# Mutating a nanobody against a DUF971 domain-containing protein

Target, a DUF971 domain-containing protein from Planctomycetota: MVQPTELKLVDPSRLRIAWSDGEIREYSIHELRDRCPCATCRERRTAPPPPPTELPVLSPAETQPLRIVAMEPTGRYAYHIRFSDGHDTGIYTLDLLRELGSLPSEGAQ

Starting nanobody, numbered sequentially along the chain: QVQLVESGGGLVQVGGSLRLSCVVSGSPFNYATIGWYRQAPGKRREMVADIDPFGLANYAGSVKGRFTISRDNAKKTSYLQMNNVKPEDTGVYYCRLESMGSYWGQGTQVTVSS

The two are predicted to dock like this:
């Protein structure tokens, strides 16, 4: 079974996961947050944009750079991720994590 | 059951050094943020430093450059190296684990004397 072998930040905004089959993928923390698979986040992605006058005012925590506070294995095939904006309802399957992100930049190209 | 046990507190002279340890059991330590907070009598508990699951550390301005937080995931332990201590560093130091819940240790006393 393919599993993560190393998780590290390549910079404060980007997570790198090395996998047991040798693949390496990099993820912006913003992408992980935007692509949260929970029902609320999926619904938000498909809903019409709200009128600008109804948008809530962001809290000070929501204006700070986004960070991962915790990223815990859940079962054998997923991670539960908690973000610094307080969002913690996302269960990211390993399959999803292998779909998201991108290959690392090739420095020789 | 999550348990956090601080150690290494004690008496230290102004300008001296002290190393605190926090050992965590009963939680997936490797995947959580671990941090240190302190409280002097009559004052609010304040953040001193934390270190996220990936090793990125953050510090309160009052300790930046003097204190260093680290973690050893194999030992499920966080360390706070306190250098060039000042009288205002006196207080009870608590470690905190932030996973899907927030867990606190019982604290260790640090007293800075002249």
């Amino acid at each position: 079974m393919v599993q993560p072998t190393e998780l590290k930040l390549v910079d404060p905004s980007r997570l790198r996961i090395a996998w047991s089959d040798g693949e390496i993928r990099e993820y912006s923390i913003h992408e992980l947050r935007d692509r949260c698979p929970c029902a609320t986040c999926r619904e938000r992605r498909t809903a019409p944009p709200p009128p600008p006058t109804e948008l809530p005012v962001l809290s000070p925590a929501e204006t700070q750079p986004l960070r991962i506070v915790a990223m815990e294995p859940t079962g054998r095939y997923a991670y539960h991720i908690r973000f610094s904006d307080g969002h913690d309802t996302g269960i990211y399957t390993l399959d999803l994590l292998r779909e998201l992100g991108s290959l690392p930049s090739e420095g020789a190209q | 059951q999550v348990q956090l046990v601080e150690s290494g507190g004690g008496l230290v002279q102004v300008g001296g050094s002290l190393r605190l340890s926090c050992v965590v059991s009963g939680s997936p330590f490797n995947y959580a943020t671990i941090g240190w907070y302190r409280q002097a009598p009559g004052k609010r508990r304040e953040m001193v430093a934390d270190i996220d699951p990936f090793g990125l550390a953050n510090y309160a301005g009052s300790v930046k450059g003097r204190f260093t937080i680290s973690r050893d995931n194999a030992k499920k332990t966080s360390y706070l190296q306190m250098n060039n201590v000042k009288p205002e560093d006196t207080g009870v130091y608590y470690c905190r684990l932030e996973s899907m819940g927030s867990y606190w240790g019982q604290g260790t006393q640090v007293t800075v004397s002249s």

All structures and changes in binding described here are computed predictions, and none has been confirmed by measurement.

## Variant 1: Y31F

Once Y31F is made, the binder is predicted to grip the target more loosely than the working design, the best so far and at present the starting sequence. In CDR1, Y31 forms a backbone-to-backbone hydrogen bond with target M71 and lies against E72 and P73. Phenylalanine lacks only the hydroxyl, yet the variant has no reliably modelled binding position. The contacts do not explain this sensitivity.

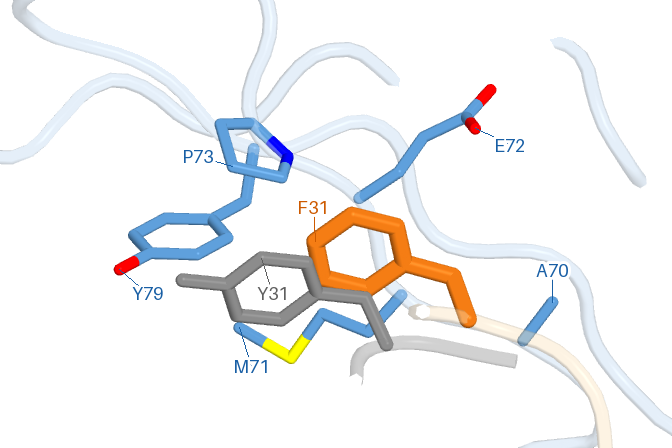
Y31F near target M71, E72 and P73, with the old side chain gray, the new one orange and target residues blue. These views use one predicted model apiece and draw its polar contacts as dashes; the description keeps to bonds found in a majority of the models.

## Variant 2: N58D

N58D is predicted to destabilize the complex. N58, in CDR2, only grazes target R67. An aspartate could in principle pair with that arginine, but the variant's placement is uncertain and no such pairing is established.

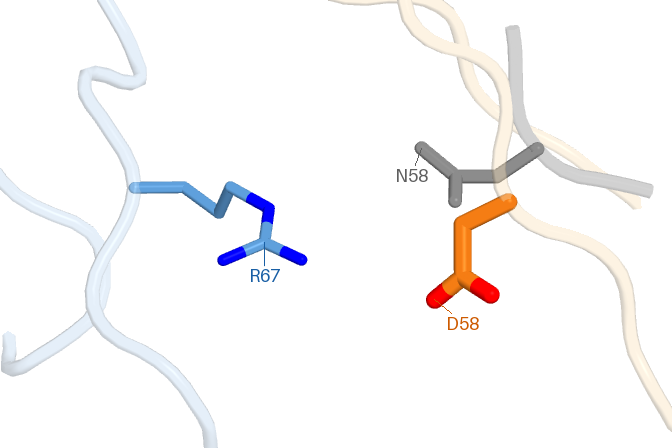
N58D beside target R67.

## Variant 3: L56I

With L56I, predicted binding is poorer. L56, in CDR2, rests against target L9, while the isoleucine variant finds no dependable fit. The two side chains are isomers, so shape may matter here beyond hydrophobicity.

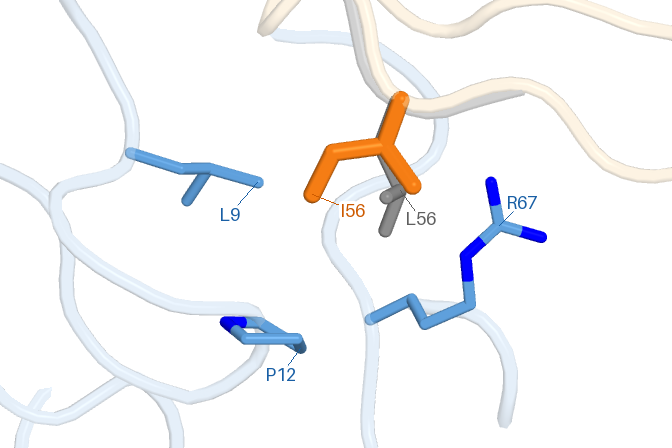
L56I, overlaid on the earlier pose, with target L9, P12 and R67.

## Variant 4: E98Y

Once E98Y is made, the binder is expected to hold the target less tightly. E98, in CDR3, touches target V69 and forms a salt bridge with R82. With tyrosine, the complex cannot be modelled reliably, plausibly because a bulky neutral ring replaces the charge that complements R82.

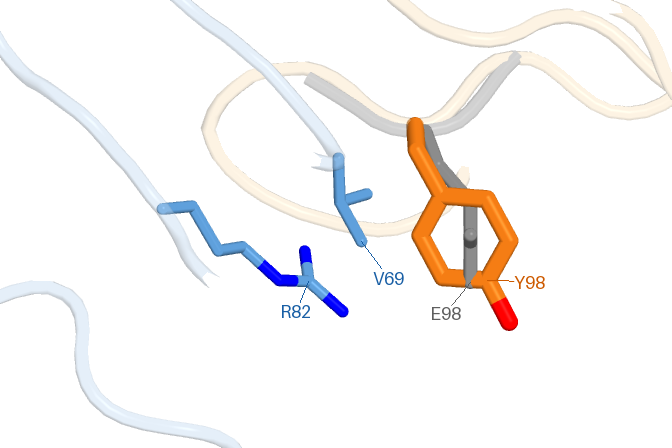
E98Y, overlaid on the earlier pose, with target V69 and R82.

## Variant 5: Y31M and F54Y

Together, Y31M and F54Y leave the predicted stability of the complex about unchanged. M31 keeps the backbone bond to target M71, but contacts L7, L9 and M71 in place of E72 and P73. In CDR2, F54 sits among target L7, L9, L15 and I68, whereas Y54 meets L9, P12 and R67 and hydrogen-bonds to the I68 backbone.

The binder shifts, bringing its P28 against target P73 and its N30 into a hydrogen bond with the target L7 backbone. New contacts appear to offset those lost, and neither mutation is kept.

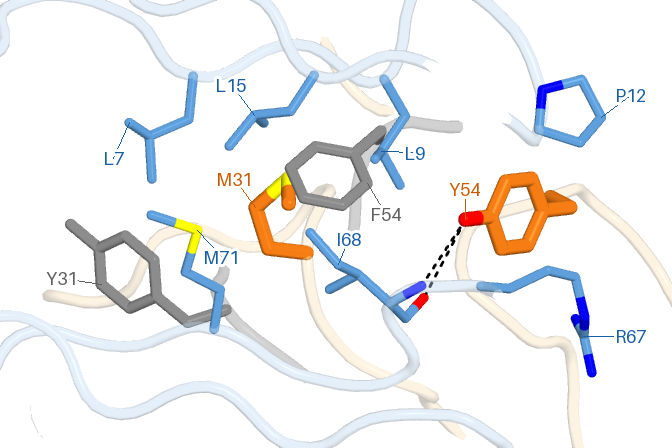
Y31M and F54Y with target L7, L9, P12, L15, R67, I68 and M71.

## Variant 6: S99N

If S99N is made, binding is predicted to be poorer. S99, in CDR3, hydrogen-bonds to target R82 through its backbone. Asparagine has the same backbone atoms, but the variant's position is unresolved. Its larger side chain may disturb the loop.

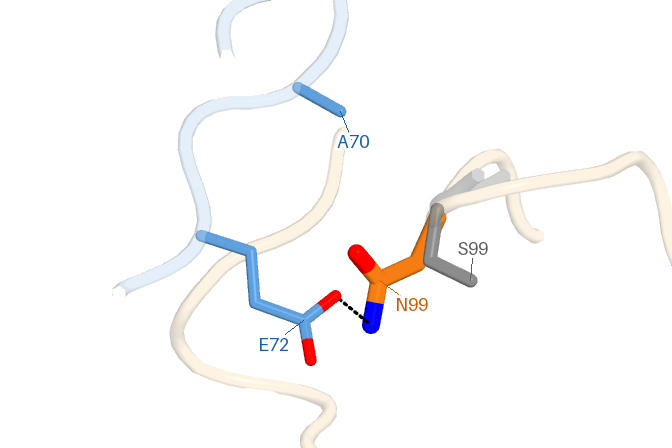
S99N near target A70 and E72.

## Variant 7: Y31R

Y31R loosens the binder's predicted grip. Arginine might seem a natural partner for target E72, which Y31 touches, yet no trustworthy complex emerges. A charged group may be a poor substitute for a ring that also covers target P73.

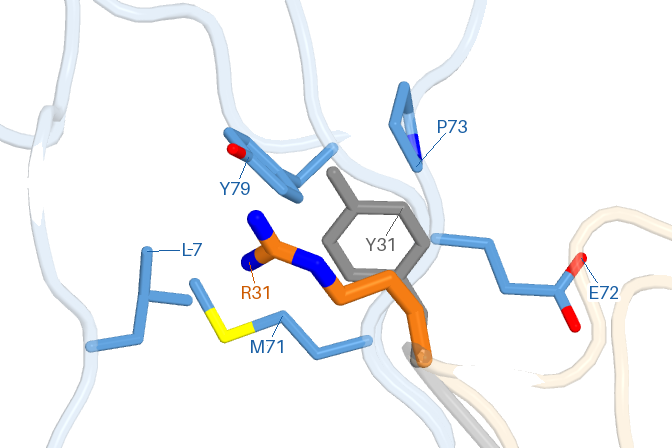
Y31R near target M71, E72 and P73.

## Variant 8: L56R

L56R destabilizes the modelled complex and leaves the binding geometry uncertain. It replaces a nonpolar partner of target L9 with a positive charge, which probably suits neither that leucine nor the nearby target R67.

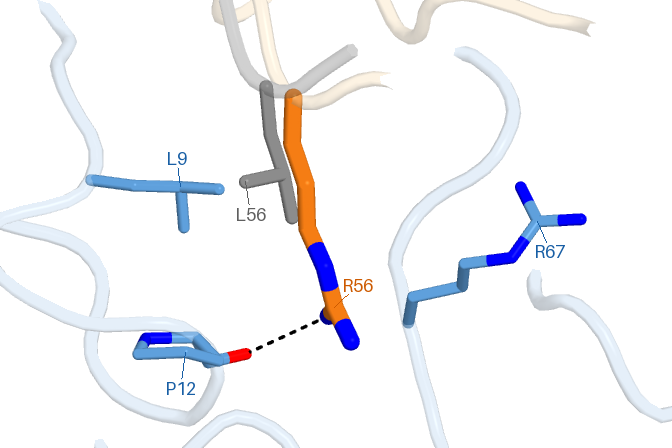
L56R with target L9, P12 and R67.

## Variant 9: L56F and G101M

With L56F and G101M, binding is expected to be poorer. Phenylalanine enlarges the side chain against target L9, and methionine adds bulk in CDR3 where G101 only brushes target R82. The variant has no well-defined placement, and either mutation could be responsible.

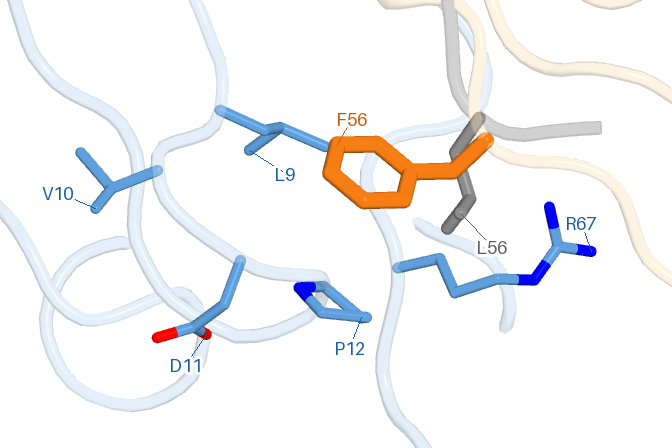
L56F near target L9, P12 and R67.

## Variant 10: T33L and F54I

Once T33L and F54I are made, the binder is predicted to grip more loosely. T33, in CDR1, hydrogen-bonds to the backbone of target V69 through both its backbone and its side chain. Leucine lacks the necessary hydroxyl, while isoleucine removes the F54 ring from the target's hydrophobic patch. Either loss could explain why no reliable arrangement is found.

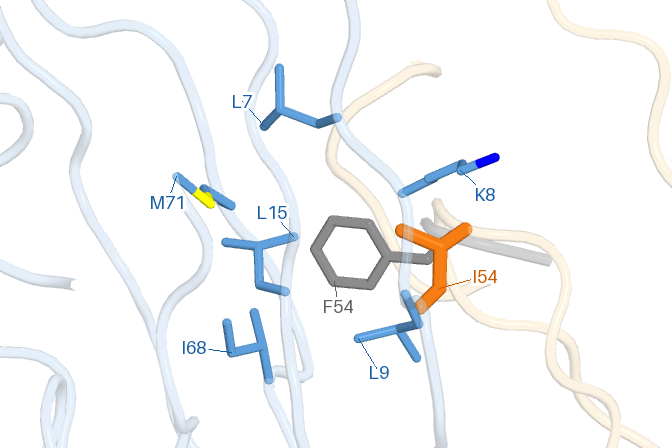
F54I, overlaid on the earlier pose, with target L7, L9, L15 and I68.

## Variant 11: D52W and S99H

The pair D52W and S99H is computed to destabilize the complex. D52, in CDR2, makes only marginal contact with target L9, R67 and I68, and S99 has its backbone bond to target R82. Both replacements are much larger and may crowd the interface, but the uncertain model cannot separate their effects.

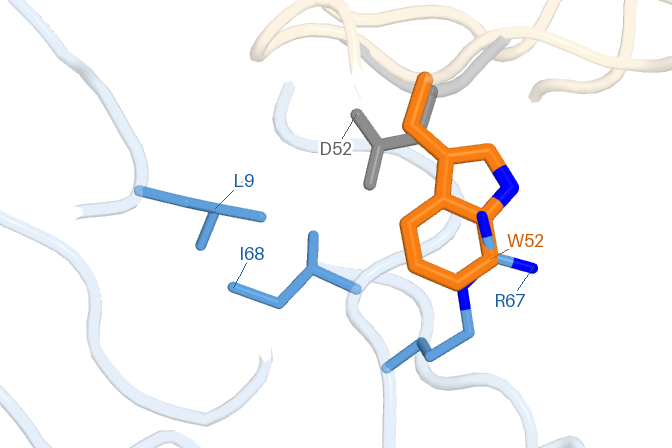
D52W, overlaid on the earlier pose, with target L9, R67 and I68.

## Variant 12: D52S

If D52S is made, predicted binding is poorer, and the binder's placement is in doubt. Crowding is unlikely with serine. Despite its faint contacts, the aspartate may support the CDR2 conformation or provide a useful charge near target R67.

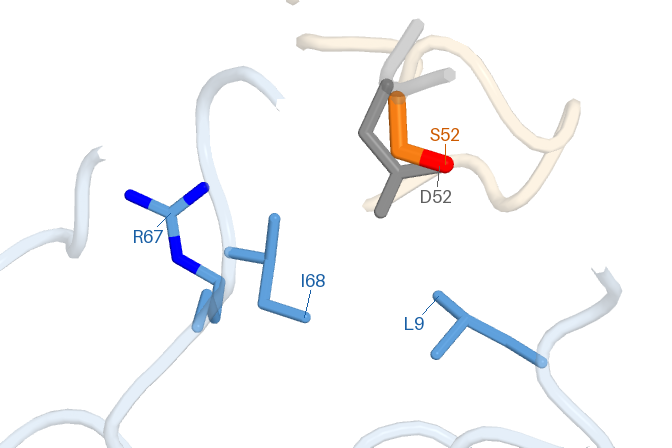
D52S with target L9, R67 and I68.

## Variant 13: P28L

Once P28L is made, the binder is predicted to grip the target more tightly. P28, in CDR1, scarcely reaches target E72, whereas leucine settles against it, probably using the nonpolar stem of the glutamate. In CDR3, binder M100 gains a backbone hydrogen bond to target R82 and loses contact with A70, so the benefit may not be purely local. This variant becomes the working design.

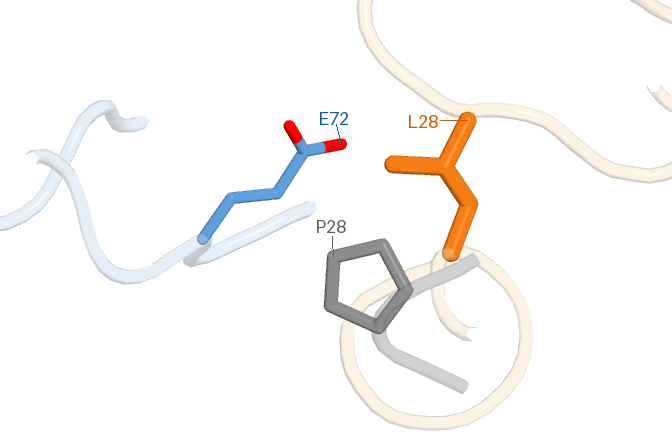
P28L beside target E72.

## Variant 14: Y31F and F54P

Y31F with F54P is predicted to destabilize the complex greatly, and no credible binding mode remains. Y31F, beside target M71, E72 and P73, was already unfavorable in the starting sequence. Proline additionally constrains CDR2 and removes the ring that contacts target L7, K8, L9, L15 and I68, though its share of the loss is not isolated.

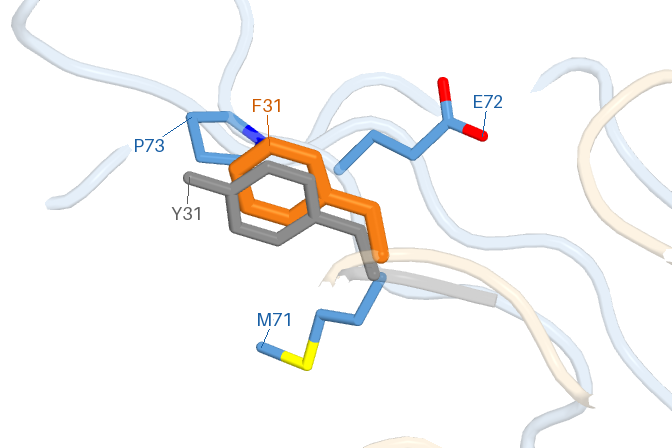
Y31F, overlaid on the earlier pose, with target M71, E72 and P73.

## Variant 15: G101R

With G101R, binding is predicted to be better. G101 lies at the fringe of target R82, and R101 makes no persistent contact with the target. The contacts therefore do not explain the gain, although replacing a flexible glycine might steady CDR3. G101R joins P28L in the working design.

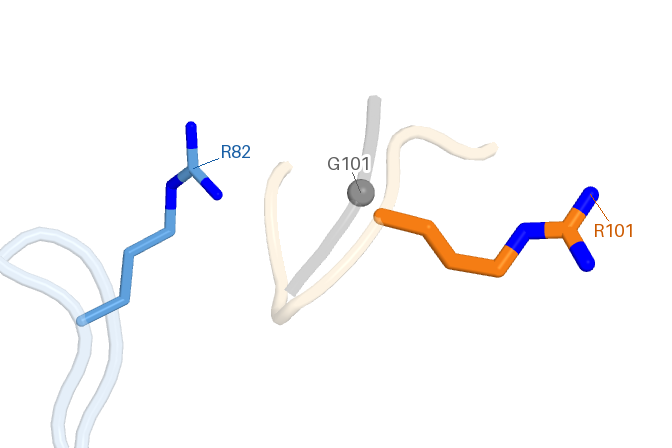
G101R near target R82.

## Variant 16: A32P

Once A32P is made, the predicted grip is far looser, with no dependable model of the complex. A32 only skims target V69 and A70, but it lies between binder Y31 and T33, which both bond to the backbone of a target strand. Proline restricts backbone angles and lacks an amide hydrogen, so it probably distorts this pairing.

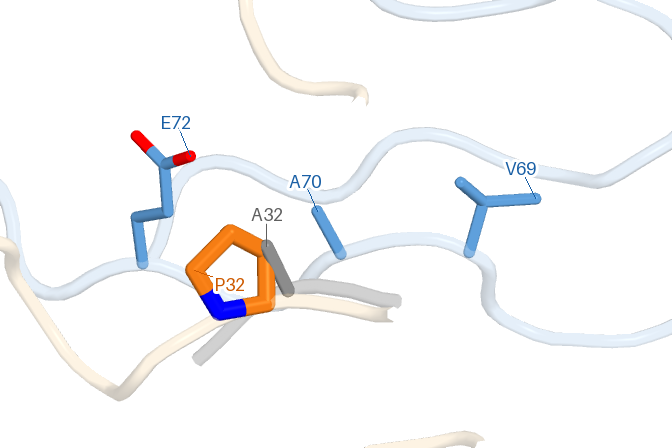
A32P, overlaid on the earlier pose, with target V69, A70 and E72.

## Variant 17: F54V

F54V sharply destabilizes the predicted complex and leaves the binder's position undetermined. Here a change at position 54 is tested alone. Valine is hydrophobic, but probably too short to span target L7, L9, L15 and I68 as the phenylalanine ring does.

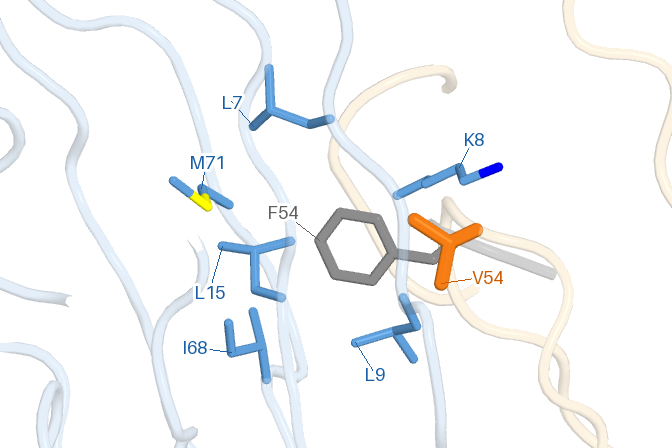
F54V, overlaid on the earlier pose, with target L7, L9, L15 and I68.

## Variant 18: P53L and A57P

If P53L and A57P are made, binding is expected to be better. In CDR2, P53 contacts target V69, whereas L53 reaches M71, a suitable nonpolar partner. Position 57 has no lasting target contact as either alanine or proline, although proline may stiffen the loop. Neither mutation can be credited alone, and both enter the working design.

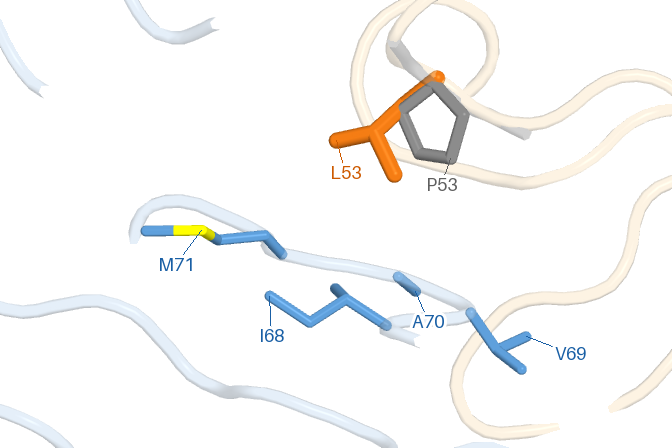
P53L with target I68, V69, A70 and M71.

## The final design

The best design carries P28L, P53L, A57P and G101R. It is predicted to bind far better than the starting nanobody, with moderate confidence in the modelled interface.

Final sequence: QVQLVESGGGLVQVGGSLRLSCVVSGSLFNYATIGWYRQAPGKRREMVADIDLFGLPNYAGSVKGRFTISRDNAKKTSYLQMNNVKPEDTGVYYCRLESMRSYWGQGTQVTVSS

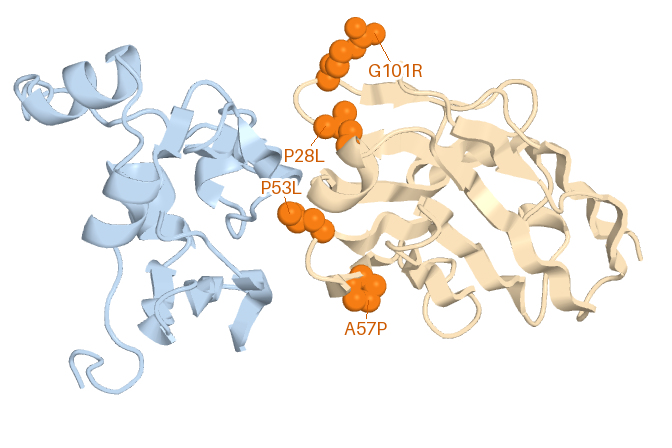
The final complex, with the target pale blue, the binder pale orange and side chains that differ from the start as orange spheres.

## What this target wants from a binder

The predictions favor a CDR1 that pairs with the target strand, with binder Y31 and T33 bonded to the backbone of target M71 and V69. They favor tyrosine at 31 over phenylalanine or arginine, and leucine at 28 against target E72. Methionine at 31 is tolerated alongside F54Y, in a shifted pose.

In CDR2, they favor an aromatic ring at 54 for the target patch of L7, L9, L15 and I68, and leucine at 56 against target L9 and P12. Leucine at 53, against target M71, is favored in combination with proline at 57.

In CDR3, the final model places binder M100 across target E72, H80, I81 and R82, and the small, polar S99 in a hydrogen bond with E72. Binder E98 still touches target V69, although its original salt bridge is no longer seen. Arginine is favored over glycine at 101 without a steady contact.

The predictions argue against proline at 32, a small side chain at 54, and the tested replacements of L56, E98 and S99. They also favor keeping D52 and N58, whose light contact with the target does not make them free to change.